Interviewer: A lone leucine, ringed by lysines, sits on an exposed helix of our target, a DUF465 domain-containing protein from Polyangiaceae.

The target sequence: MTKQVQLSQGAESGADRLSEVEALHRSLDARIQELARRVYLTPAEQIEVADLKKQKLKLKDEIHALRMGSS

The starting minibinder, 87 residues long: SREERLRAADRARERIRRVLERRFPDSPDARRVLRLVDEIIEAGVGGDRRRFREKRDELFDVLDRNPDLALEADRAGIFDFLEDVWN

Computed backbone of the complex, before any changes:
């Protein structure tokens, strides 16, 4: 597990990088959904949710770029 | 369809405008957010990915400076709006 994560960080091919970025996108989405299910969020958690949503959108940009420029 | 997404984005734009004008009537940052929302939907209509990214990043800079505005924009659906514009 740990060894595969480090190898993925190397971004050796476009397919490997695309798979890595898609996994990160899913992970951020899961975290956002977890926080959204709570009855109450602290102000810090509300800021975290907004930050996660920004990161998720930037990953979508990267996914789009990788798919358009895929090799 | 693209037509349906853009109509949804336009309805979200109207909601965001109503919320931010009510909650932040005297805020220059809120007015800038609303101008950026307009520019973002224009970029989406024109298929201009570079301009969309540029204006979205400017929007994020404004939100980073004003946490209260960012929270109300999020509640009004600004991130869902961005998803609708850039499918």
């Amino acid at each position: 597990m740990t060894k595969q994560v480090q190898l993925s960080q190397g971004a050796e091919s476009g397919a490997d990088r695309l798979s890595e970025v898609e996994a990160l996108h899913r992970s951020l989405d899961a975290r956002i959904q977890e926080l959204a299910r709570r009855v109450y969020l602290t102000p810090a958690e509300q800021i975290e949710v907004a930050d996660l949503k920004k990161q998720k959108l930037k990953l979508k940009d990267e996914i789009h770029a990788l798919r358009m420029g895929s090799s | 369809s693209r037509e349906e997404r853009l109509r949804a984005a336009d309805r979200a734009r109207e909601r965001i405008r109503r919320v931010l004008e009510r909650r932040f009537p005297d805020s220059p940052d809120a007015r800038r957010v609303l101008r950026l929302v307009d520019e973002i939907i224009e970029a989406g209509v024109g298929g201009d990915r570079r301009r969309f990214r540029e204006k979205r990043d400017e929007l994020f800079d404004v939100l980073d400076r004003n946490p209260d505005l960012a929270l109300e924009a999020d509640r009004a659906g600004i991130f869902d709006f961005l998803e609708d514009v850039w499918n």

How do they meet?

Designer: The binder lays helices 3, 4 and 5 along the target's Gln46 to His64, with that leucine, Leu57, near the middle. All structures here are computed, and so is every verdict on binding; nothing is measured. Each design is compared with the parent sequence, meaning the best one so far.

Interviewer: What does F60M do, in helix 3?

Designer: The design is predicted to bind more weakly. The binder's Phe60 rests against the target's Lys54, Leu57 and Lys58. Lysine has a long, greasy stem beneath its charge, and a flat ring may cover such stems better than flexible methionine. The variant has no reliable placement, so its contacts are unknown.

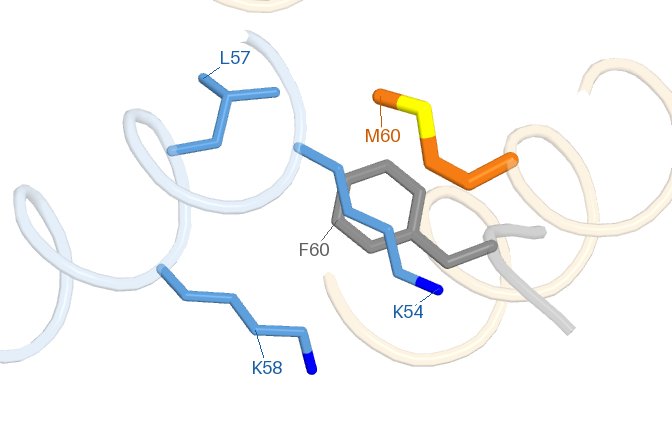
F60M beside the target's Lys54, Leu57 and Lys58, with the old side chain gray, the new one orange and target residues blue. Throughout, dashed lines are the polar contacts of just the one model drawn; the description keeps to bonds found in a majority of the models.

Interviewer: And D64S with D74E?

Designer: Predicted binding weakens. The binder's Asp64 forms a salt bridge with the target's Lys54, despite lying near the target's Asp51, and the binder's Asp74 pairs with the target's Lys53. Serine removes one charge and glutamate lengthens the other's reach. Either could matter, and the modelled complex is too uncertain to say which.

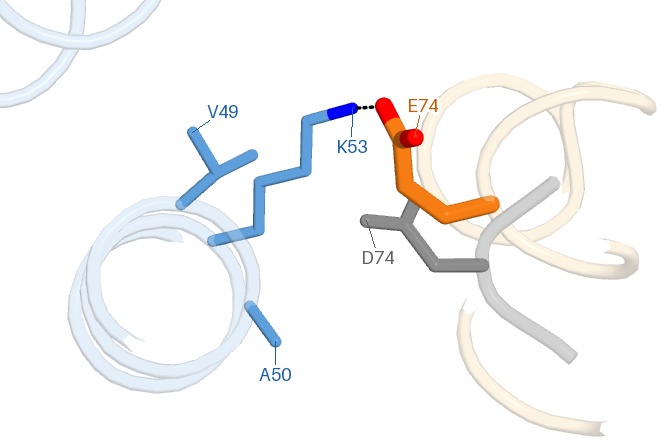
D74E with the target's Val49, Ala50 and Lys53.

Interviewer: What about F79E and W86Q, in helix 5?

Designer: This pair is also expected to bind more weakly, with no dependable pose. The binder's Phe79 covers the target's Ala50, Lys53 and Lys54, while its Trp86 has no lasting contact. Glutamate might seem suited to lysines, but it gives up a broad nonpolar surface. That is a plausible cause, though the edits aren't separated.

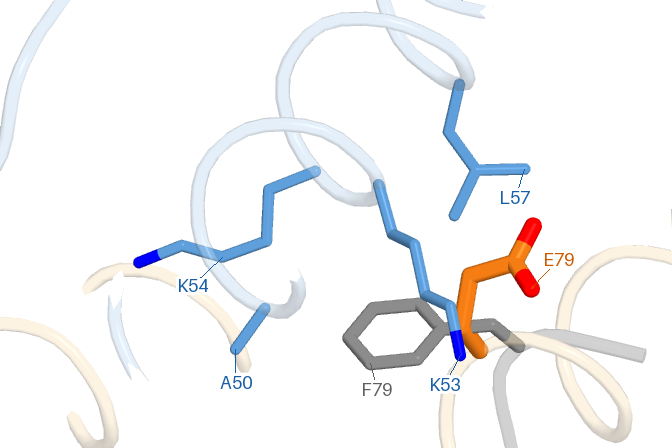
F79E with the target's Ala50, Lys53, Lys54 and Leu57.

Interviewer: How does R56I with F79P fare?

Designer: It is predicted to bind far more weakly. Isoleucine cannot keep the salt bridge from the binder's Arg56 to the target's Asp61, and proline removes the Phe79 ring and may distort helix 5. These are inferences, since the variant finds no convincing position.

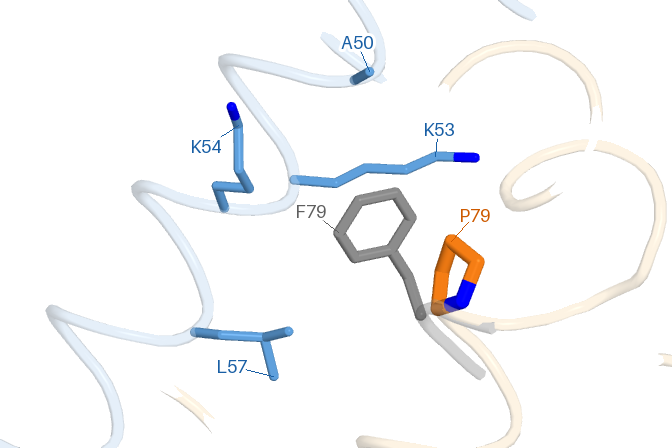
F79P, laid onto the earlier design's pose, with the target's Ala50, Lys53, Lys54 and Leu57.

Interviewer: R49Q together with F60Y?

Designer: The prediction is weaker binding. In the parent sequence, Arg49 leans on the target's His64 and hydrogen-bonds to it. Glutamine is shorter and uncharged, while tyrosine adds a hydroxyl to the ring lying by the target's Leu57. Without a trustworthy pose, neither edit can be singled out.

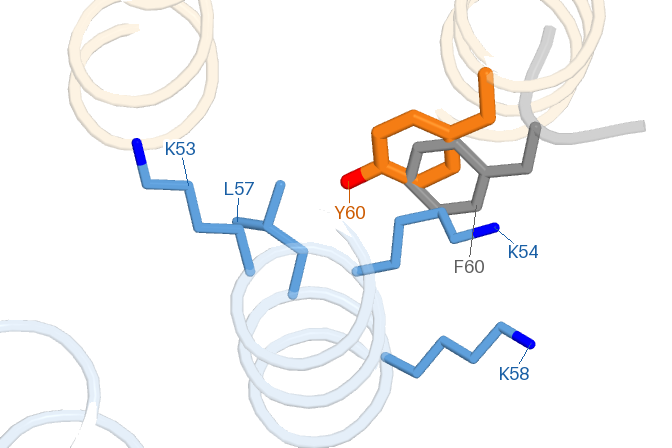
F60Y with the target's Lys53, Lys54, Leu57 and Lys58.

Interviewer: What happens with A70L, in helix 4?

Designer: It is predicted to bind more tightly, and joins the parent sequence. The binder's Ala70 makes no consistent contact, whereas leucine reaches the target's Ala50. A small target side chain leaves room for a larger nonpolar partner, which probably explains the gain.

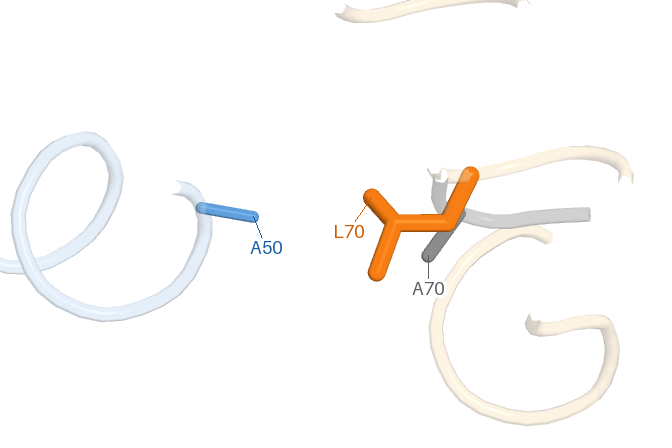
A70L with the target's Ala50.

Interviewer: And R49I with E83D?

Designer: Predicted binding is essentially unchanged, so neither is kept. Binder position 49 loses its links to the target's His64 and Asp61, but the binder's Arg53 picks up a salt bridge to Asp61, perhaps compensating. The binder's shorter Asp83 still pairs with the target's Lys60, though it no longer touches Leu57.

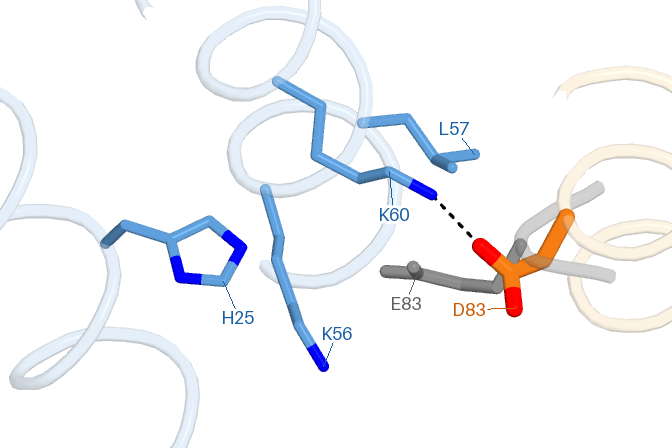
E83D with the target's His25, Lys56, Leu57 and Lys60.

Interviewer: What of R49H with R56Y?

Designer: That design is modelled as binding more weakly. The binder's His49 loses touch with the target. Its Tyr56 rests on the target's Asp61 and hydrogen-bonds to the Leu57 backbone, and some new packing appears elsewhere. But the arginines' salt bridges to Asp61 are gone, suggesting that this acid prefers a positive partner.

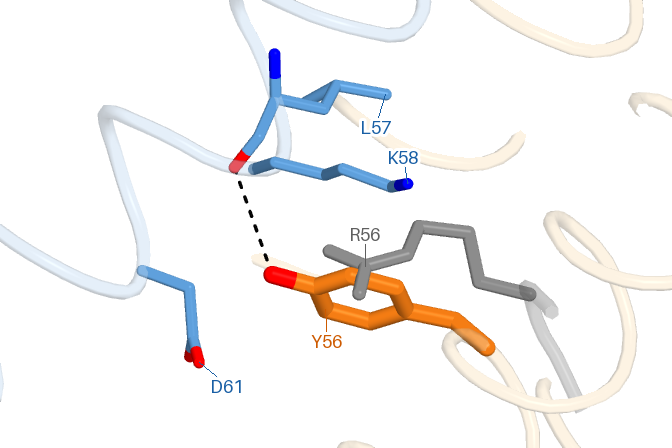
R56Y with the target's Leu57, Lys58 and Asp61.

Interviewer: How about R53K with W86Q?

Designer: Tighter binding is predicted, and both are carried forward. The binder's new Lys53 lies against the target's Asp61, as the arginine did. Where Trp86 only grazed the target's Lys60, Gln86 packs against it and hydrogen-bonds to Asp61 and the Leu57 backbone. The binder's Glu83 loses its bridge to Lys60. The glutamine shows the clearer gain in contacts, but these edits share the credit.

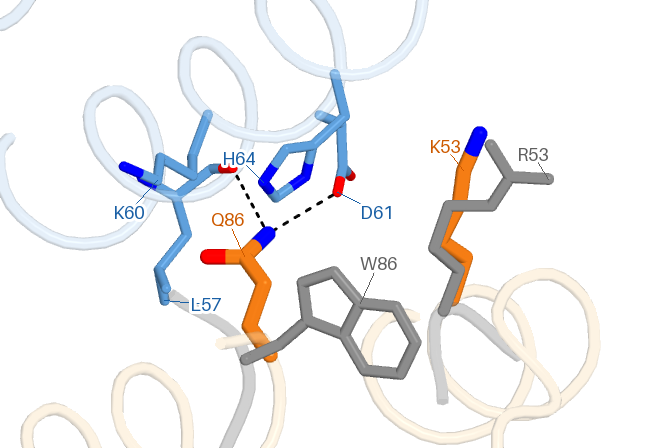
W86Q and R53K with the target's Leu57, Lys60, Asp61 and His64.

Interviewer: What does F79Y do alone?

Designer: It is expected to bind more weakly. The tyrosine keeps the target's Ala50, Lys53 and Lys54 and adds Leu57, while the binder's Glu72 and Asp80 gain contacts. However, the binder's Leu70 leaves the target's Ala50, and its Leu71 leaves Gln46. That lost helix 4 packing may outweigh the additions.

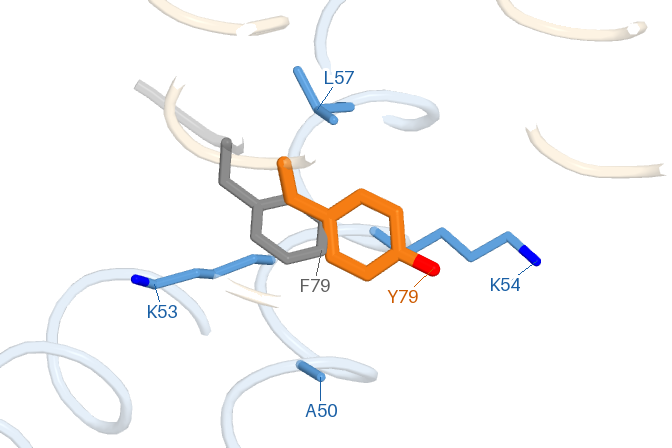
F79Y with the target's Ala50, Lys53, Lys54 and Leu57.

Interviewer: And R35E, in helix 2?

Designer: It makes no real difference to predicted binding and is left out. Neither arginine nor glutamate holds a contact there, so even a charge reversal seems to go unnoticed by this lysine-rich site.

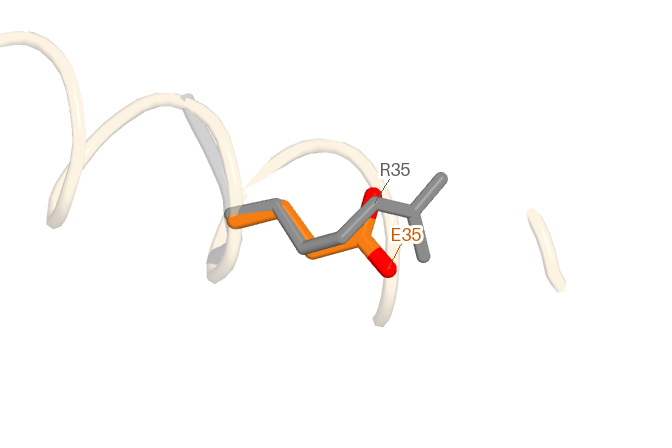
R35E, with no target residue close enough to be drawn.

Interviewer: What about F52Y with F79Y?

Designer: Together they are predicted to bind more tightly, and both enter the parent sequence. The binder's Tyr79 covers the target's Ala50, Lys53 and Lys54, as phenylalanine did. Its Tyr52 just brushes the target's Leu57, which Phe52 did not. Since F79Y alone fares worse, F52Y makes the difference in this pairing, though so faint a contact hardly explains it. An unfavorable approach between the binder's Asp64 and the target's Asp51 disappears, but it does with F79Y alone too.

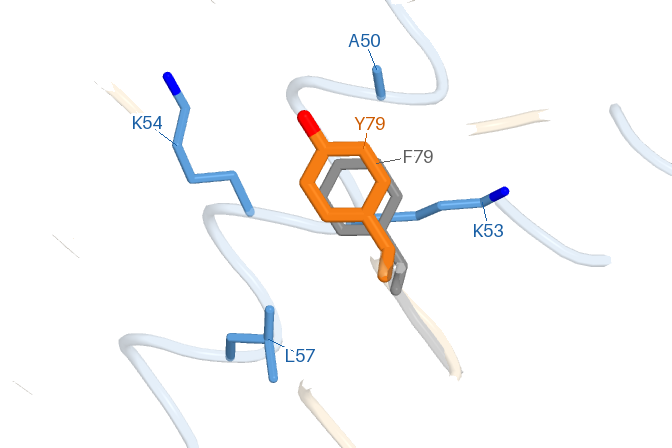
F79Y with the target's Ala50, Lys53, Lys54 and Leu57.

Interviewer: Then F60L with Q86E?

Designer: Predicted binding is much weaker. The binder's Leu60 loses the ring's hold on the target's Lys54 and Lys58. Its Glu86 trades glutamine's hydrogen bonds for a negative charge beside the target's Asp61, which should repel it. The binder shifts, making some new contacts but losing others, including the bridge from its Asp74 to the target's Lys53.

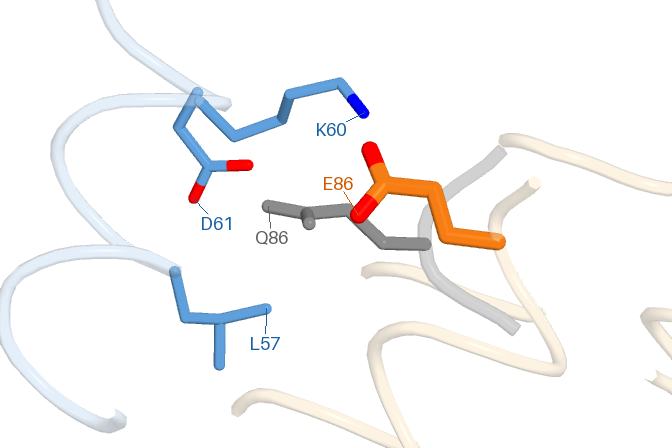
Q86E with the target's Leu57, Lys60 and Asp61.

Interviewer: And Q86N by itself?

Designer: The design is computed to bind more weakly. Asparagine has the same amide on a chain one carbon shorter, and it only skims the target's Leu57, Lys60 and Asp61. The hydrogen bonds vanish, so glutamine's reach appears to matter.

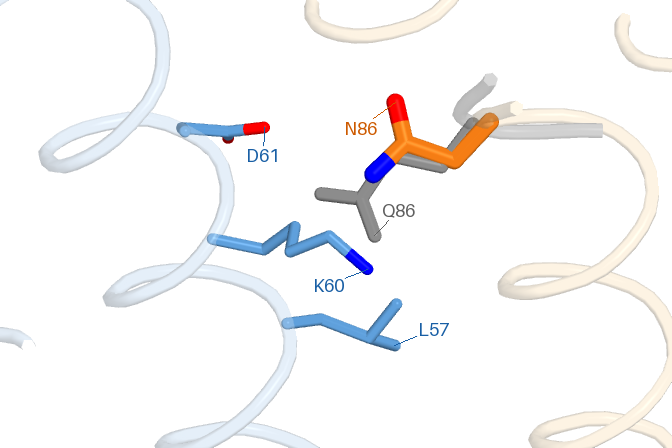
Q86N with the target's Leu57, Lys60 and Asp61.

Interviewer: What comes of F60L with L82E?

Designer: A large drop in predicted binding. The binder's Leu60 touches the target's Lys54 but misses Lys58. Its Glu82 still meets the target's Leu57, but sets a charge against a nonpolar side chain. The binder's Arg49 also loses its hydrogen bond to the target's His64, and Gln86 loses its hold on the target's Leu57 and Lys60, so the disturbance seems to spread.

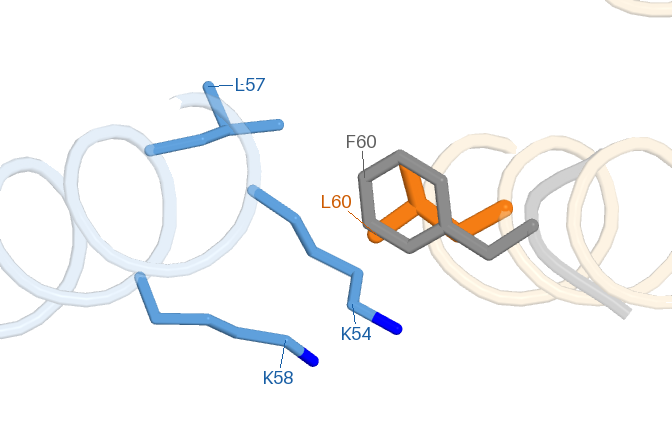
F60L with the target's Lys54, Leu57 and Lys58.

Interviewer: How do R56V and L71M fare?

Designer: They are expected to bind far more weakly. The binder's Val56 gives up the salt bridge to the target's Asp61 and hardly reaches Leu57. Its Leu71 sits against the target's Gln46 and Ile47, whereas methionine only brushes Pro43 and Gln46. Both ends of the interface lose contact, and either loss could dominate.

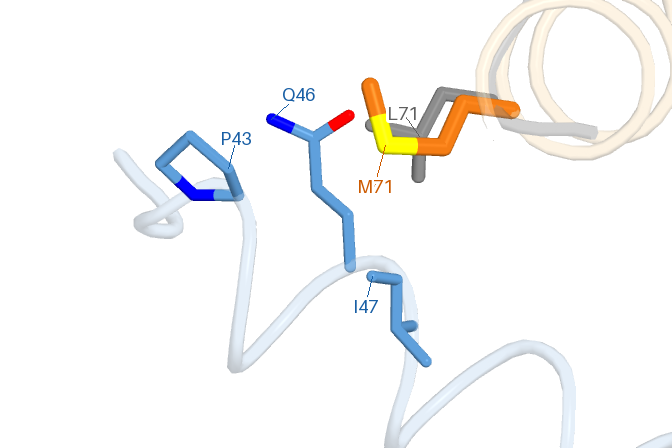
L71M with the target's Pro43, Gln46 and Ile47.

Interviewer: F60D with Q86M?

Designer: The prediction has it binding more weakly. The binder's Asp60 touches the target's Lys54 without forming a salt bridge, and loses Lys58. Its Met86 lies against the target's Leu57 and Lys60 but cannot replace the amide's hydrogen bonds. The binder's Glu83 merely switches partners, from the target's Lys56 to Lys60.

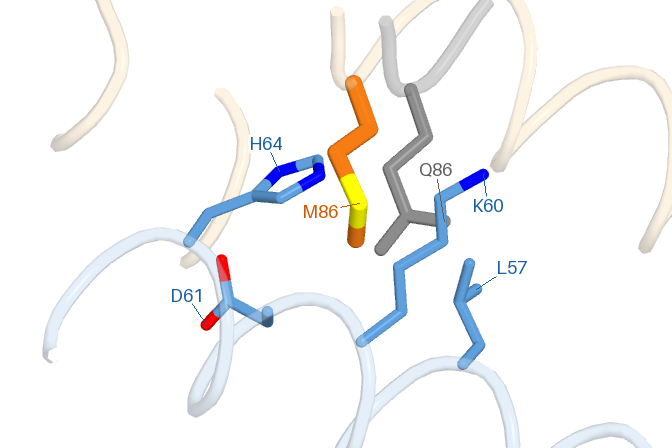
Q86M with the target's Leu57, Lys60, Asp61 and His64.

Interviewer: And Y79V with L82N?

Designer: Much weaker binding is predicted. The binder's Val79 touches the target's Lys53 and Leu57 but gives up Ala50 and Lys54. Its Asn82 stays against the target's Leu57, offering a polar group in place of a greasy one. Together they probably leave the middle of the site poorly covered.

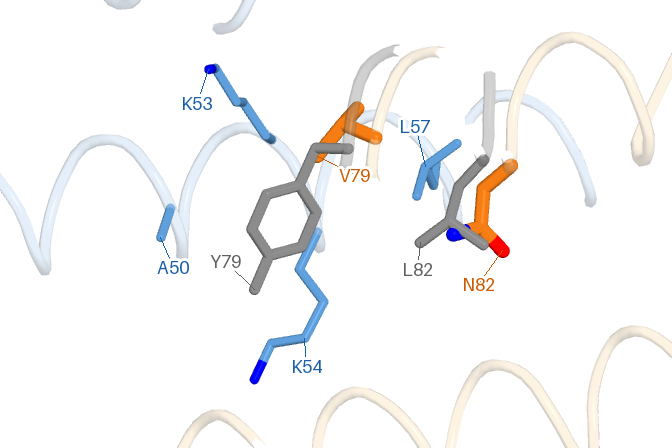
Y79V and L82N with the target's Ala50, Lys53, Lys54 and Leu57.

Interviewer: Which design comes out best overall?

Designer: The one carrying F52Y, R53K, A70L, F79Y and W86Q. It is predicted to bind far more tightly than the starting design, and its interface is modelled with confidence.

Its sequence: SREERLRAADRARERIRRVLERRFPDSPDARRVLRLVDEIIEAGVGGDRRRYKEKRDELFDVLDRNPDLLLEADRAGIYDFLEDVQN

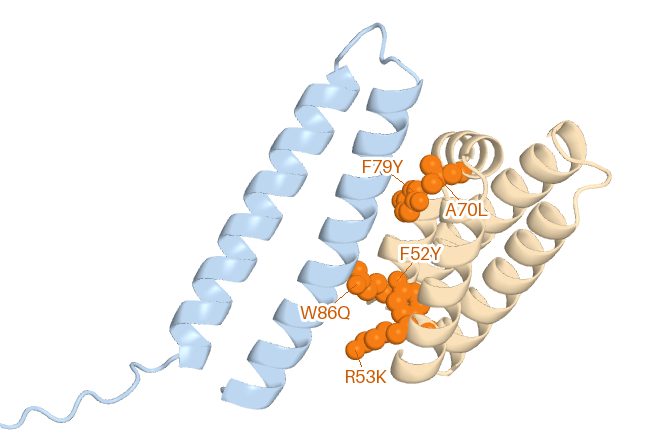
The whole final complex, with the target pale blue, the binder pale orange and side chains that differ from the start as orange spheres.

Interviewer: So what does this target want from a binder?

Designer: The predictions favor nonpolar cover in the middle. On the binder, that means Phe60 over the target's Lys54 and Lys58, an aromatic ring at 79 over Ala50, Lys53 and Lys54, and Leu82 against Leu57. Tyrosine at 79 is favored only alongside Tyr52. The binder's Leu71 covers the target's Gln46 and Ile47, and Leu70 helps when introduced, although its Ala50 contact does not persist in the final model.

Around that center, they favor matched polar partners. The binder's Arg56 and Lys53 meet the target's Asp61, and its Gln86 has the length and the amide to bond with both Asp61 and the Leu57 backbone. The binder's Asp64, Asp74 and Glu83 pair with the target's Lys54, Lys53 and Lys56, respectively. Its Arg49 reaches the target's His64 but looks more replaceable.

The predictions argue against removing the rings at binder positions 60 and 79, making 82 polar, taking the charge from 56, or making 86 shorter or acidic, though much of that evidence comes from paired edits. They favor offering this target's lysines both acids for their tips and rings for their stems.